# Mutating a nanobody against phosphoribosyl-ATP diphosphatase

An aspartate lying among aromatic side chains marks this site on phosphoribosyl-ATP diphosphatase, an enzyme of histidine biosynthesis. The site is mostly helical and also takes in a stretch rich in glutamates. All structures and outcomes described here were computed rather than measured, so they remain unverified predictions.

Target sequence: MTNFEKVGLFMKTFGQEVKTSTGLSTDKINSLRISLINEELEELKKAISENNIVEVADALTDILYVVYGAGHAFGIDLDKCFKEVQDSNMSKLGEDGKPIYNEHGKVMKGPKYFKPDLSKFLK

Starting nanobody: QLQLVESGGGLVQAGGSLRLSCTASGSARRMGWFRQGPGKEREFVAYIFVSTGSTYYADSVKGRFTISRDNAKNTLYLQMNSLKSEDTAVYYCAAAVPKYFEFDVWGKGTRVTVSS

Predicted structure:
């Protein structure tokens, strides 16, 4: 099971809505999903300010957990979306398989670059 | 189980102020205030993240209400200023204890009546 799928299992087990079709939920659920992400972002800020690397790792993991939870709440397959974005990002490489930089150190788009298209994974 | 006890409700004239209190028997991750007006569904008012002190408000109360918490007393407050007749409701203290869950612990409520 992927991490996204594990979060889906948690949500089903504890009675949290997992949508089978893509779409926003009720205002209550949408607001909950925003508040969960905000909460873990605040914990990350606190952990960094306290120079506590263990708590940083915990907060980052919790951010992943609640972002995947929002994906399930909106019926968005984040495993497929992440792969599309990753493949698009890596498509910036040149034909030699290496990054292309301009004179200012900016990464340029190689000849095989494509924009991500997430709409094909939304149902 | 975490218990929440509200106090401070009463009758107040429009434009007046009132402060609600909620004493908690233990810790929570989020604490907040909800309200239910006559014939209406329960609605969000404000909440606080306990660990950071960050606060969030419904648009209808922003600028008029202030949520705060006294960590030493485990007490949540709602300072309500510039009260309007539409603020008339039963006000509920609520808490979310475990990670990843919505508010799942509720007090019995305290009544606020705003007379015009």
């Amino acid at each position: 099971m992927t991490n996204f799928e594990k979060v889906g299992l948690f949500m089903k087990t504890f009675g949290q809505e997992v949508k089978t079709s893509t779409g926003l939920s009720t205002d209550k659920i949408n607001s909950l999903r925003i508040s969960l992400i905000n909460e873990e972002l605040e914990e990350l800020k606190k952990a960094i300010s306290e120079n506590n690397i263990v708590e940083v790792a915990d907060a980052l993991t919790d951010i992943l957990y609640v972002v995947y939870g929002a994906g399930h709440a909106f019926g968005i397959d984040l495993d497929k979306c992440f792969k599309e974005v990753q493949d698009s990002n890596m498509s910036k490489l040149g034909e030699d398989g290496k990054p292309i930089y301009n004179e200012h150190g900016k990464v340029m788009k190689g000849p095989k670059y494509f924009k991500p298209d997430l709409s094909k994974f939304l149902k | 189980q975490l218990q929440l006890v509200e106090s401070g409700g009463g009758l107040v004239q429009a434009g007046g102020s009132l402060r609600l209190s909620c004493t908690a028997s233990g810790s929570a991750r989020r604490m907040g205030w909800f309200r239910q007006g006559p014939g209406k569904e329960r609605e969000f008012v404000a909440y606080i993240f306990v660990s950071t002190g960050s606060t969030y408000y419904a648009d209808s109360v922003k600028g008029r209400f202030t949520i705060s918490r006294d960590n030493a007393k485990n007490t949540l407050y709602l300072q309500m200023n510039s009260l309007k007749s539409e603020d008339t409701a039963v006000y509920y203290c609520a808490a979310a204890v475990p990670k990843y869950f919505e508010f799942d612990v509720w007090g019995k409520g305290t009544r606020v009546t705003v007379s015009s």

Numbering runs sequentially along each chain and follows no antibody scheme. At the start, binder R29, R30, F49, S51, T52 and S54 faced the target helix carrying E39, E40, E42 and E43. In the binder's CDR3 loop, K99 formed salt bridges with target D58 and D62, Y100 lay against target F10, D62, Y65 and V66, and F101 touched target F10 and F14. Each design was made from, and compared with, the best one so far, called the template.

## Design 1: R29N

According to the structural model, R29N decreased binding to the target. In CDR1, binder R29 had formed salt bridges with target E39 and E40. The variant could not be placed reliably, but a short, neutral asparagine probably lacked the reach and charge to replace them.

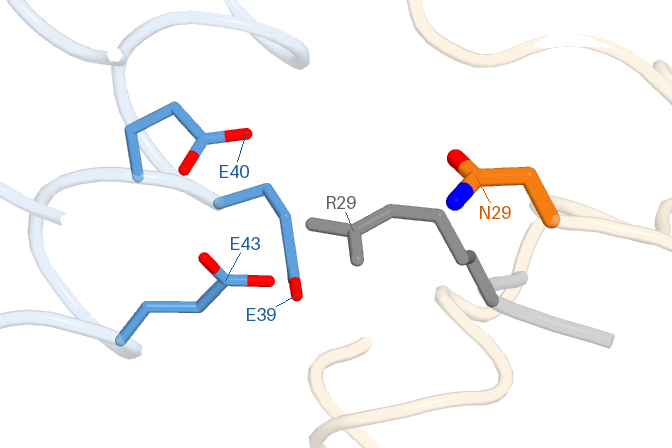
R29N near target E39, E40 and E43, with the old side chain in gray, the new one in orange and target residues in blue. Here and below, any dashes link polar atoms that lie close in one sampled model; some don't hold up in repeat predictions, and the text doesn't count them.

## Design 2: R30Y

The binder was modified through R30Y, and its predicted affinity fell. Binder R30 had paired with target E39 in a salt bridge, which tyrosine cannot form. No dependable pose emerged, so the lost charge was only a likely cause.

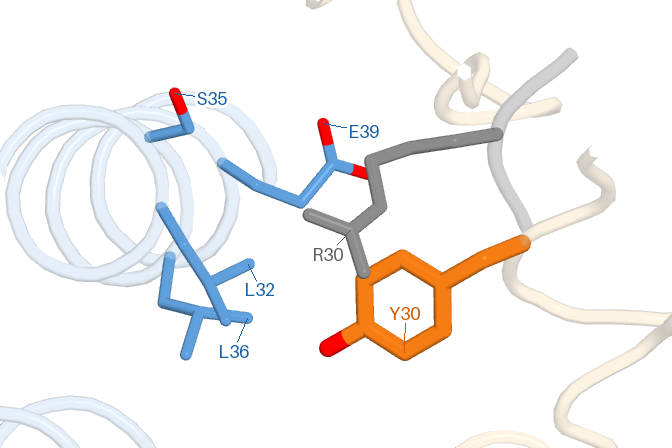
R30Y with target L32, S35, L36 and E39.

## Design 3: R29Y+Y100F

Here R29Y+Y100F was examined, and modelled binding was diminished. The pair removed both the charge that met target E39 and E40 and the hydroxyl that hydrogen-bonded to target D62. The new contacts were uncertain, and either mutation could have been responsible.

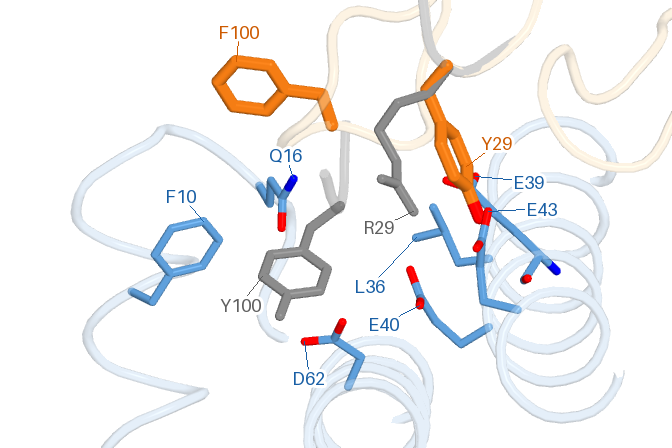
R29Y+Y100F laid onto the template's pose, with target F10, Q16, E39, E40 and D62.

## Design 4: T52Y

Variant T52Y behaved as a compromised binder in the predictions. In CDR2, binder T52 had rested against target E42. A bulky ring may have fitted poorly in place of the compact threonine, although there was no trustworthy pose to confirm this.

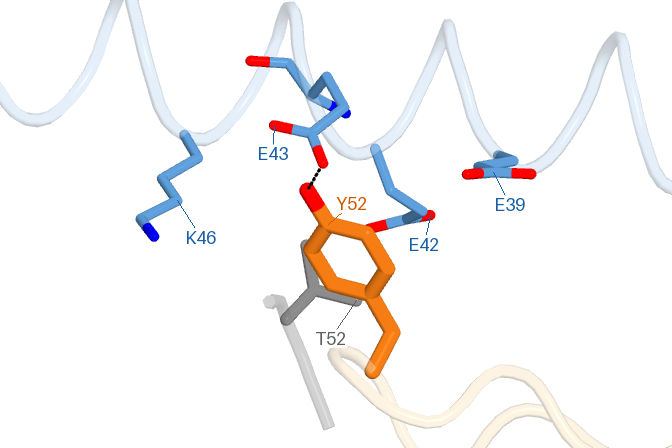
T52Y beside target E39, E42, E43 and K46.

## Design 5: S51D+Y100F

The computed effect of S51D+Y100F on binding, judged against the template, was a reduction. Binder S51 had hydrogen-bonded to target E43, and binder Y100 to target D62. Aspartate might have been repelled by the acidic helix, and phenylalanine lacked the hydroxyl, but the pose was unresolved and the effects could not be separated.

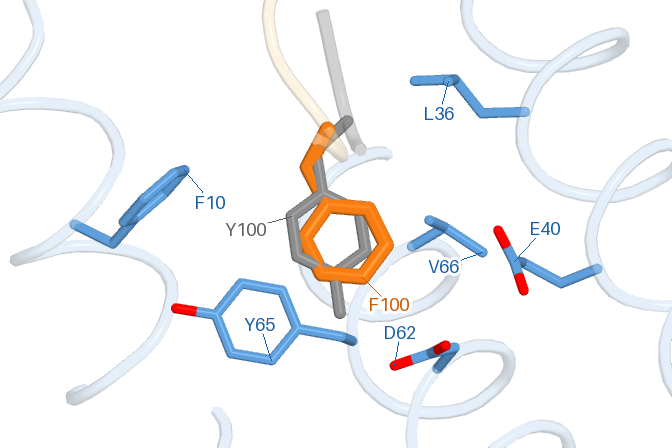
The Y100F mutation among target F10, D62, Y65 and V66.

## Design 6: F49Y+P98R

According to the model, F49Y+P98R increased binding. Binder F49 had packed against target N38, E39 and E42, whereas the tyrosine lay against E39 and E43 and hydrogen-bonded to E43. Neither proline nor arginine at binder position 98 made a stable contact. Elsewhere, binder F101 reached target Q16, and binder R29 lost its salt bridge to target E39.

An added hydrogen-bond donor and an added positive charge could each suit this acidic surface, so neither could be credited alone. Both were carried forward in the new template.

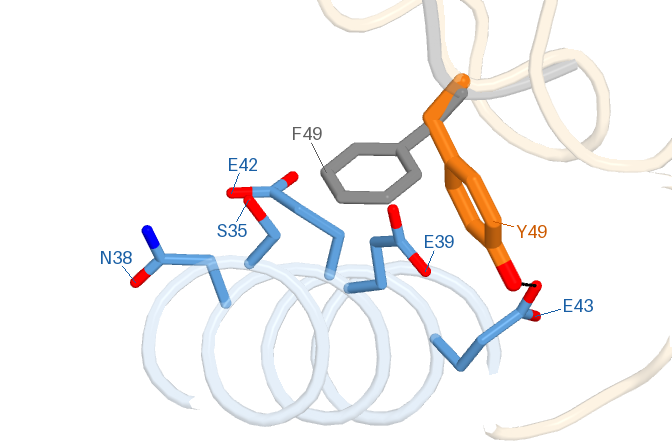
F49Y with target S35, N38, E39, E42 and E43.

## Design 7: Y49F+F101G

With Y49F+F101G introduced, the binder's expected affinity fell sharply. Reverting binder position 49 removed the hydroxyl that bonded to target E43, while glycine deleted the ring that touched target F10, F14 and Q16. Lost aromatic packing and a looser CDR3 plausibly contributed, but the variant had no reliable pose and neither mutation was isolated.

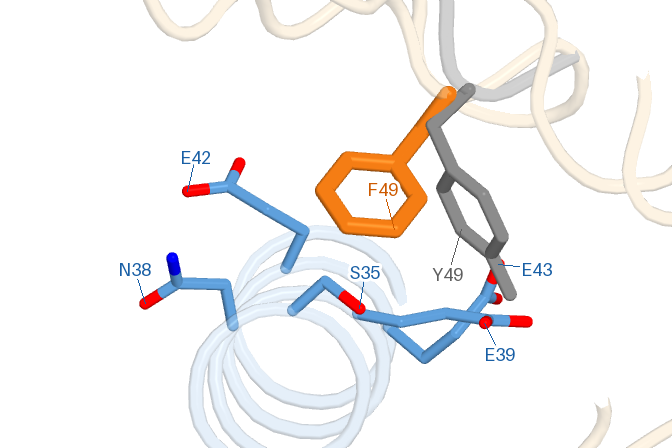
Y49F near target N38, E39, E42 and E43.

## Design 8: T52K

Here T52K was tested, and predicted binding was greatly diminished. Lysine might seem a natural partner for target E42, against which the threonine had packed, yet no convincing complex resulted. Since tyrosine had also fared badly, this position probably needed a compact side chain more than a complementary charge.

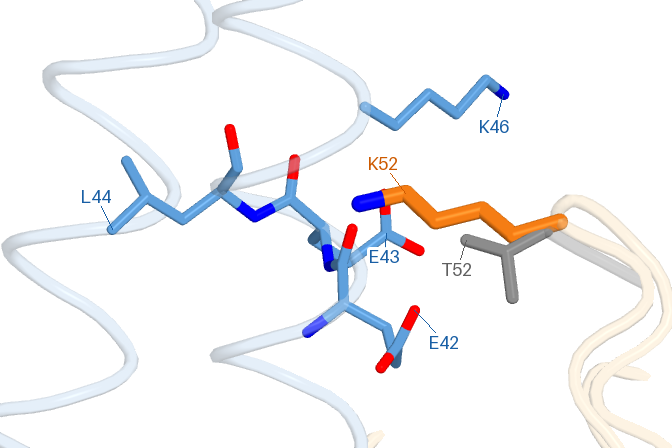
T52K laid onto the template's pose, with target E42, E43, L44 and K46.

## Design 9: S51A

Variant S51A was modelled as an improved binder and became the template. The serine had hydrogen-bonded to target E43 and K46, and alanine packed against both instead. Binder R29 regained its salt bridge to target E39 and settled against E39 and E43. Meanwhile, binder Y49 lost its contacts with target E43, and binder Y47 its hydrogen bond to target E39.

Surface hydrogen bonds compete with water and often contribute little. A methyl group against the carbon portions of glutamate and lysine, together with the recovered salt bridge, may have been worth more.

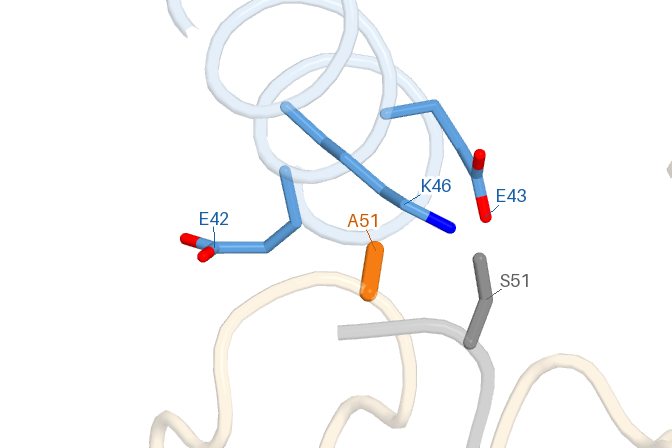
S51A beside target E42, E43 and K46.

## Design 10: R29Y+Y100F

Judged against the updated template, the predicted effect of R29Y+Y100F was a reduction in binding. Binder Y29 found no lasting contact, giving up the arginine's packing and its salt bridges to target E39 and E40. Binder F100 still lay against target D62, Y65 and V66, but lost the hydrogen bond to D62 and the contact with F10. Binder Y49 also traded target S35, N38 and E42 for E43. Both mutations thus removed partners for target carboxylates, a plausible reason for the decline.

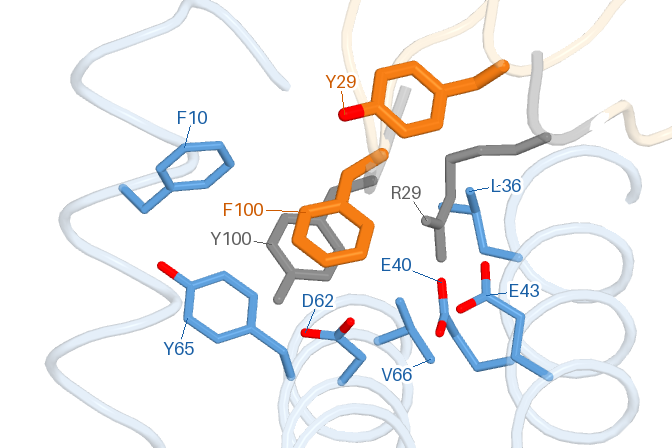
R29Y+Y100F with target F10, E40, E43, D62 and Y65.

## Design 11: Y100F

The structural model indicated that Y100F alone decreased binding. The ring kept its packing against target F10, D62, Y65 and V66, and its backbone still bonded to target Q16. The hydrogen bond to target D62 disappeared, as did the contact between binder A51 and target E43. With so much preserved, the result pointed to the hydroxyl itself, perhaps because a hydrogen bond counts for more among nonpolar neighbours.

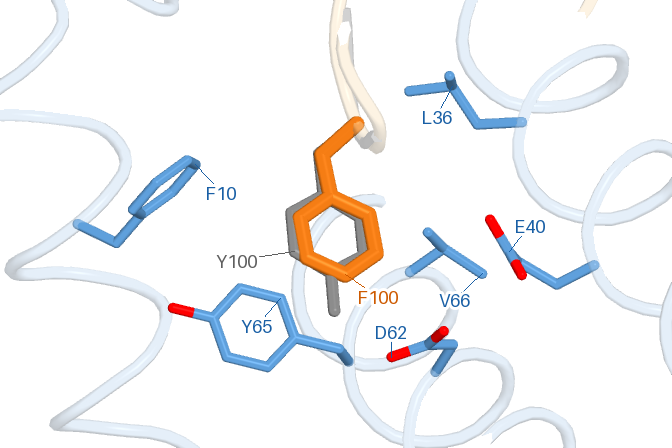
Y100F among target F10, D62, Y65 and V66.

## Design 12: Y49T+Y100N

The template was altered through Y49T+Y100N, and its computed affinity fell. Binder Y49 had hydrogen-bonded to the backbone of target S35 and covered N38, E39 and E42, whereas threonine only grazed S35 and E39. Binder N100 retained target F10, Y65 and Q16 but lost D62 and V66.

Binder R29 also let go of target E39 and E43, while binder R30, F44 and Y47 picked up target L32, K28 and S31, respectively. These new contacts apparently did not make up for what was lost.

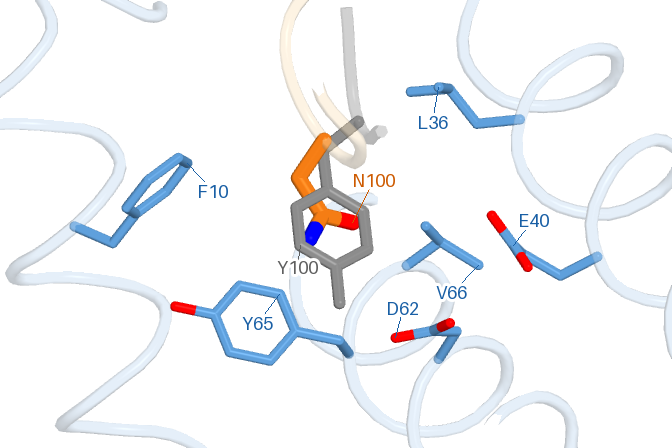
The Y100N mutation with target F10, D62, Y65 and V66.

## Design 13: E102G

When E102G was examined, predicted binding was enhanced, and the mutation joined the template. Binder E102 had formed a salt bridge with target K28 in the starting design, but by now only leaned on target L32. Glycine scarcely reached that leucine, so the contacts did not explain the gain. Removing a negative charge near an acidic target may have helped, as may glycine's backbone freedom.

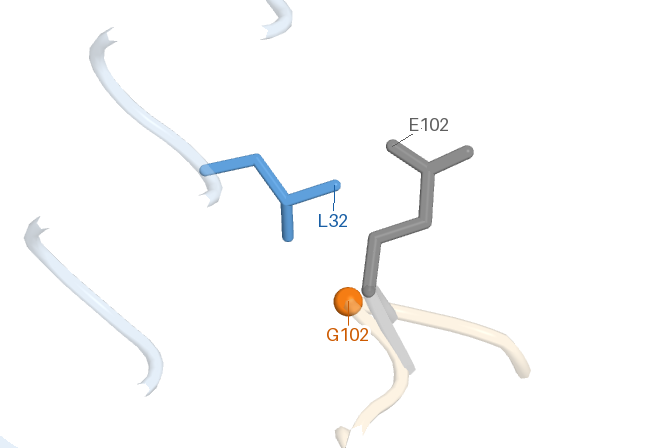
E102G next to target L32.

## Design 14: G102V

Variant G102V behaved as a severely compromised binder in the model. Valine might have been expected to improve on glycine's faint contact with target L32, but the complex could not be placed with confidence. Both residues are neutral, so charge alone could not account for the preferences here. CDR3 more likely needed glycine's small size or flexibility, which a branched valine lacks.

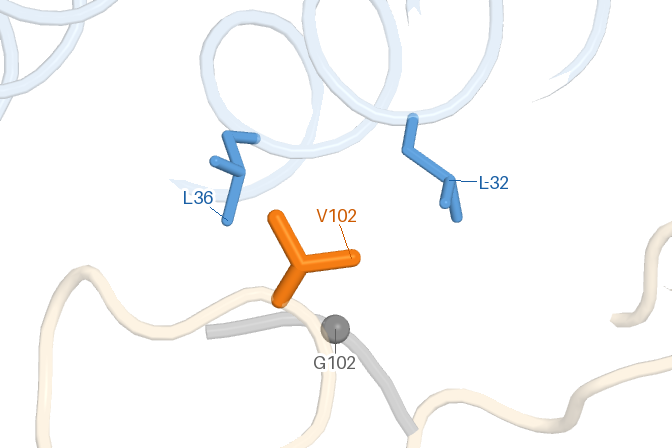
G102V near target L32 and L36.

## Design 15: Y100F+F101G

Relative to the template, the modelled effect of Y100F+F101G was a large reduction in binding. Binder F100 kept its packing but lost the hydrogen bonds to target D62 and Q16. Binder G101 no longer met target F10 and F14, and merely brushed L32 and L36. Contacts also shifted along the acidic helix, where binder Y49 exchanged target S35 and N38 for E43. Y100F alone had cost less, albeit on an earlier template, which suggested that losing the ring at position 101 added to the damage.

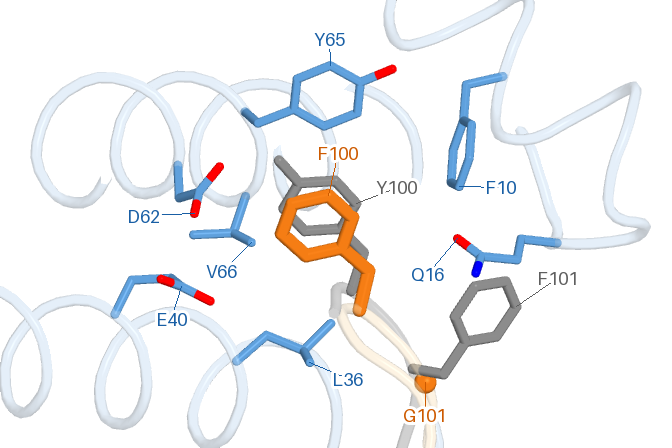
Y100F+F101G with target F10, Q16, L36, D62 and Y65.

## Design 16: Y100N

According to the prediction, Y100N greatly decreased binding, and no credible pose was found. Asparagine can donate hydrogen bonds, but it was probably too short to reach target D62 while filling the space beside target F10, Y65 and V66 as tyrosine had.

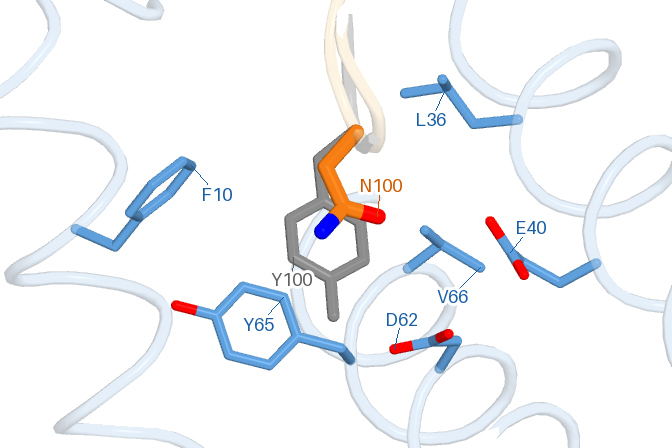
Y100N among target F10, D62, Y65 and V66.

## Design 17: Y100D

The binder was changed through Y100D, and its predicted affinity dropped steeply. Its placement was uncertain, but aspartate, like asparagine, could not supply the ring's packing. It probably also brought a negative charge toward target D62, where tyrosine had offered a hydrogen-bond donor.

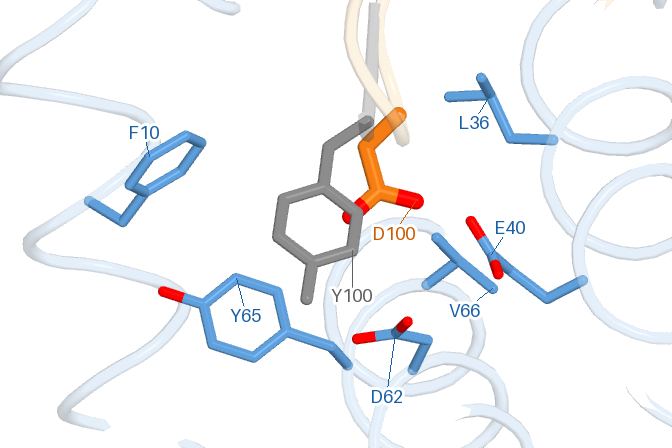
Y100D laid onto the template's pose, with target F10, E40, D62, Y65 and V66.

## The resulting nanobody: F49Y+S51A+P98R+E102G

Design 13 was the best overall. It was predicted to bind far better than the starting nanobody, although its interface was modelled with only moderate confidence.

Final sequence: QLQLVESGGGLVQAGGSLRLSCTASGSARRMGWFRQGPGKEREFVAYIYVATGSTYYADSVKGRFTISRDNAKNTLYLQMNSLKSEDTAVYYCAAAVRKYFGFDVWGKGTRVTVSS

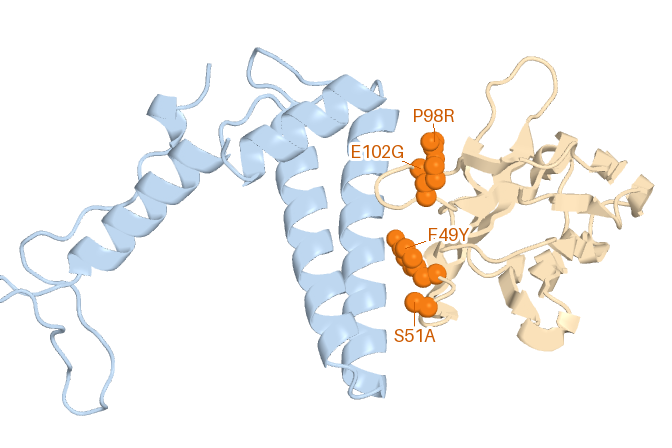
The whole final complex, with the target in pale blue, the binder in pale orange and the side chains that differ from the start as orange spheres.

## What this target wants from a binder

The predictions favored an aromatic anchor in CDR3. Binder Y100 supplied both a ring for target F10, Y65 and V66 and a hydroxyl for target D62, and no tested replacement matched it. Beside it, binder F101 covered target F10 and F14, while binder K99, which was never mutated, paired with target D58 and D62.

Along the acidic helix, the models favored long, positive side chains at binder positions 29 and 30, and compact ones at 51 and 52, namely alanine and threonine. Glycine was preferred at binder position 102. Binder Y49, lying against the helix, and R98, with no stable contact, were supported only as a pair.

The predictions argued against trading the CDR1 arginines for neutral residues, stripping the CDR3 rings or the Y100 hydroxyl, and enlarging binder position 52 or 102, even when the new side chain looked like a chemical match for its target neighbour.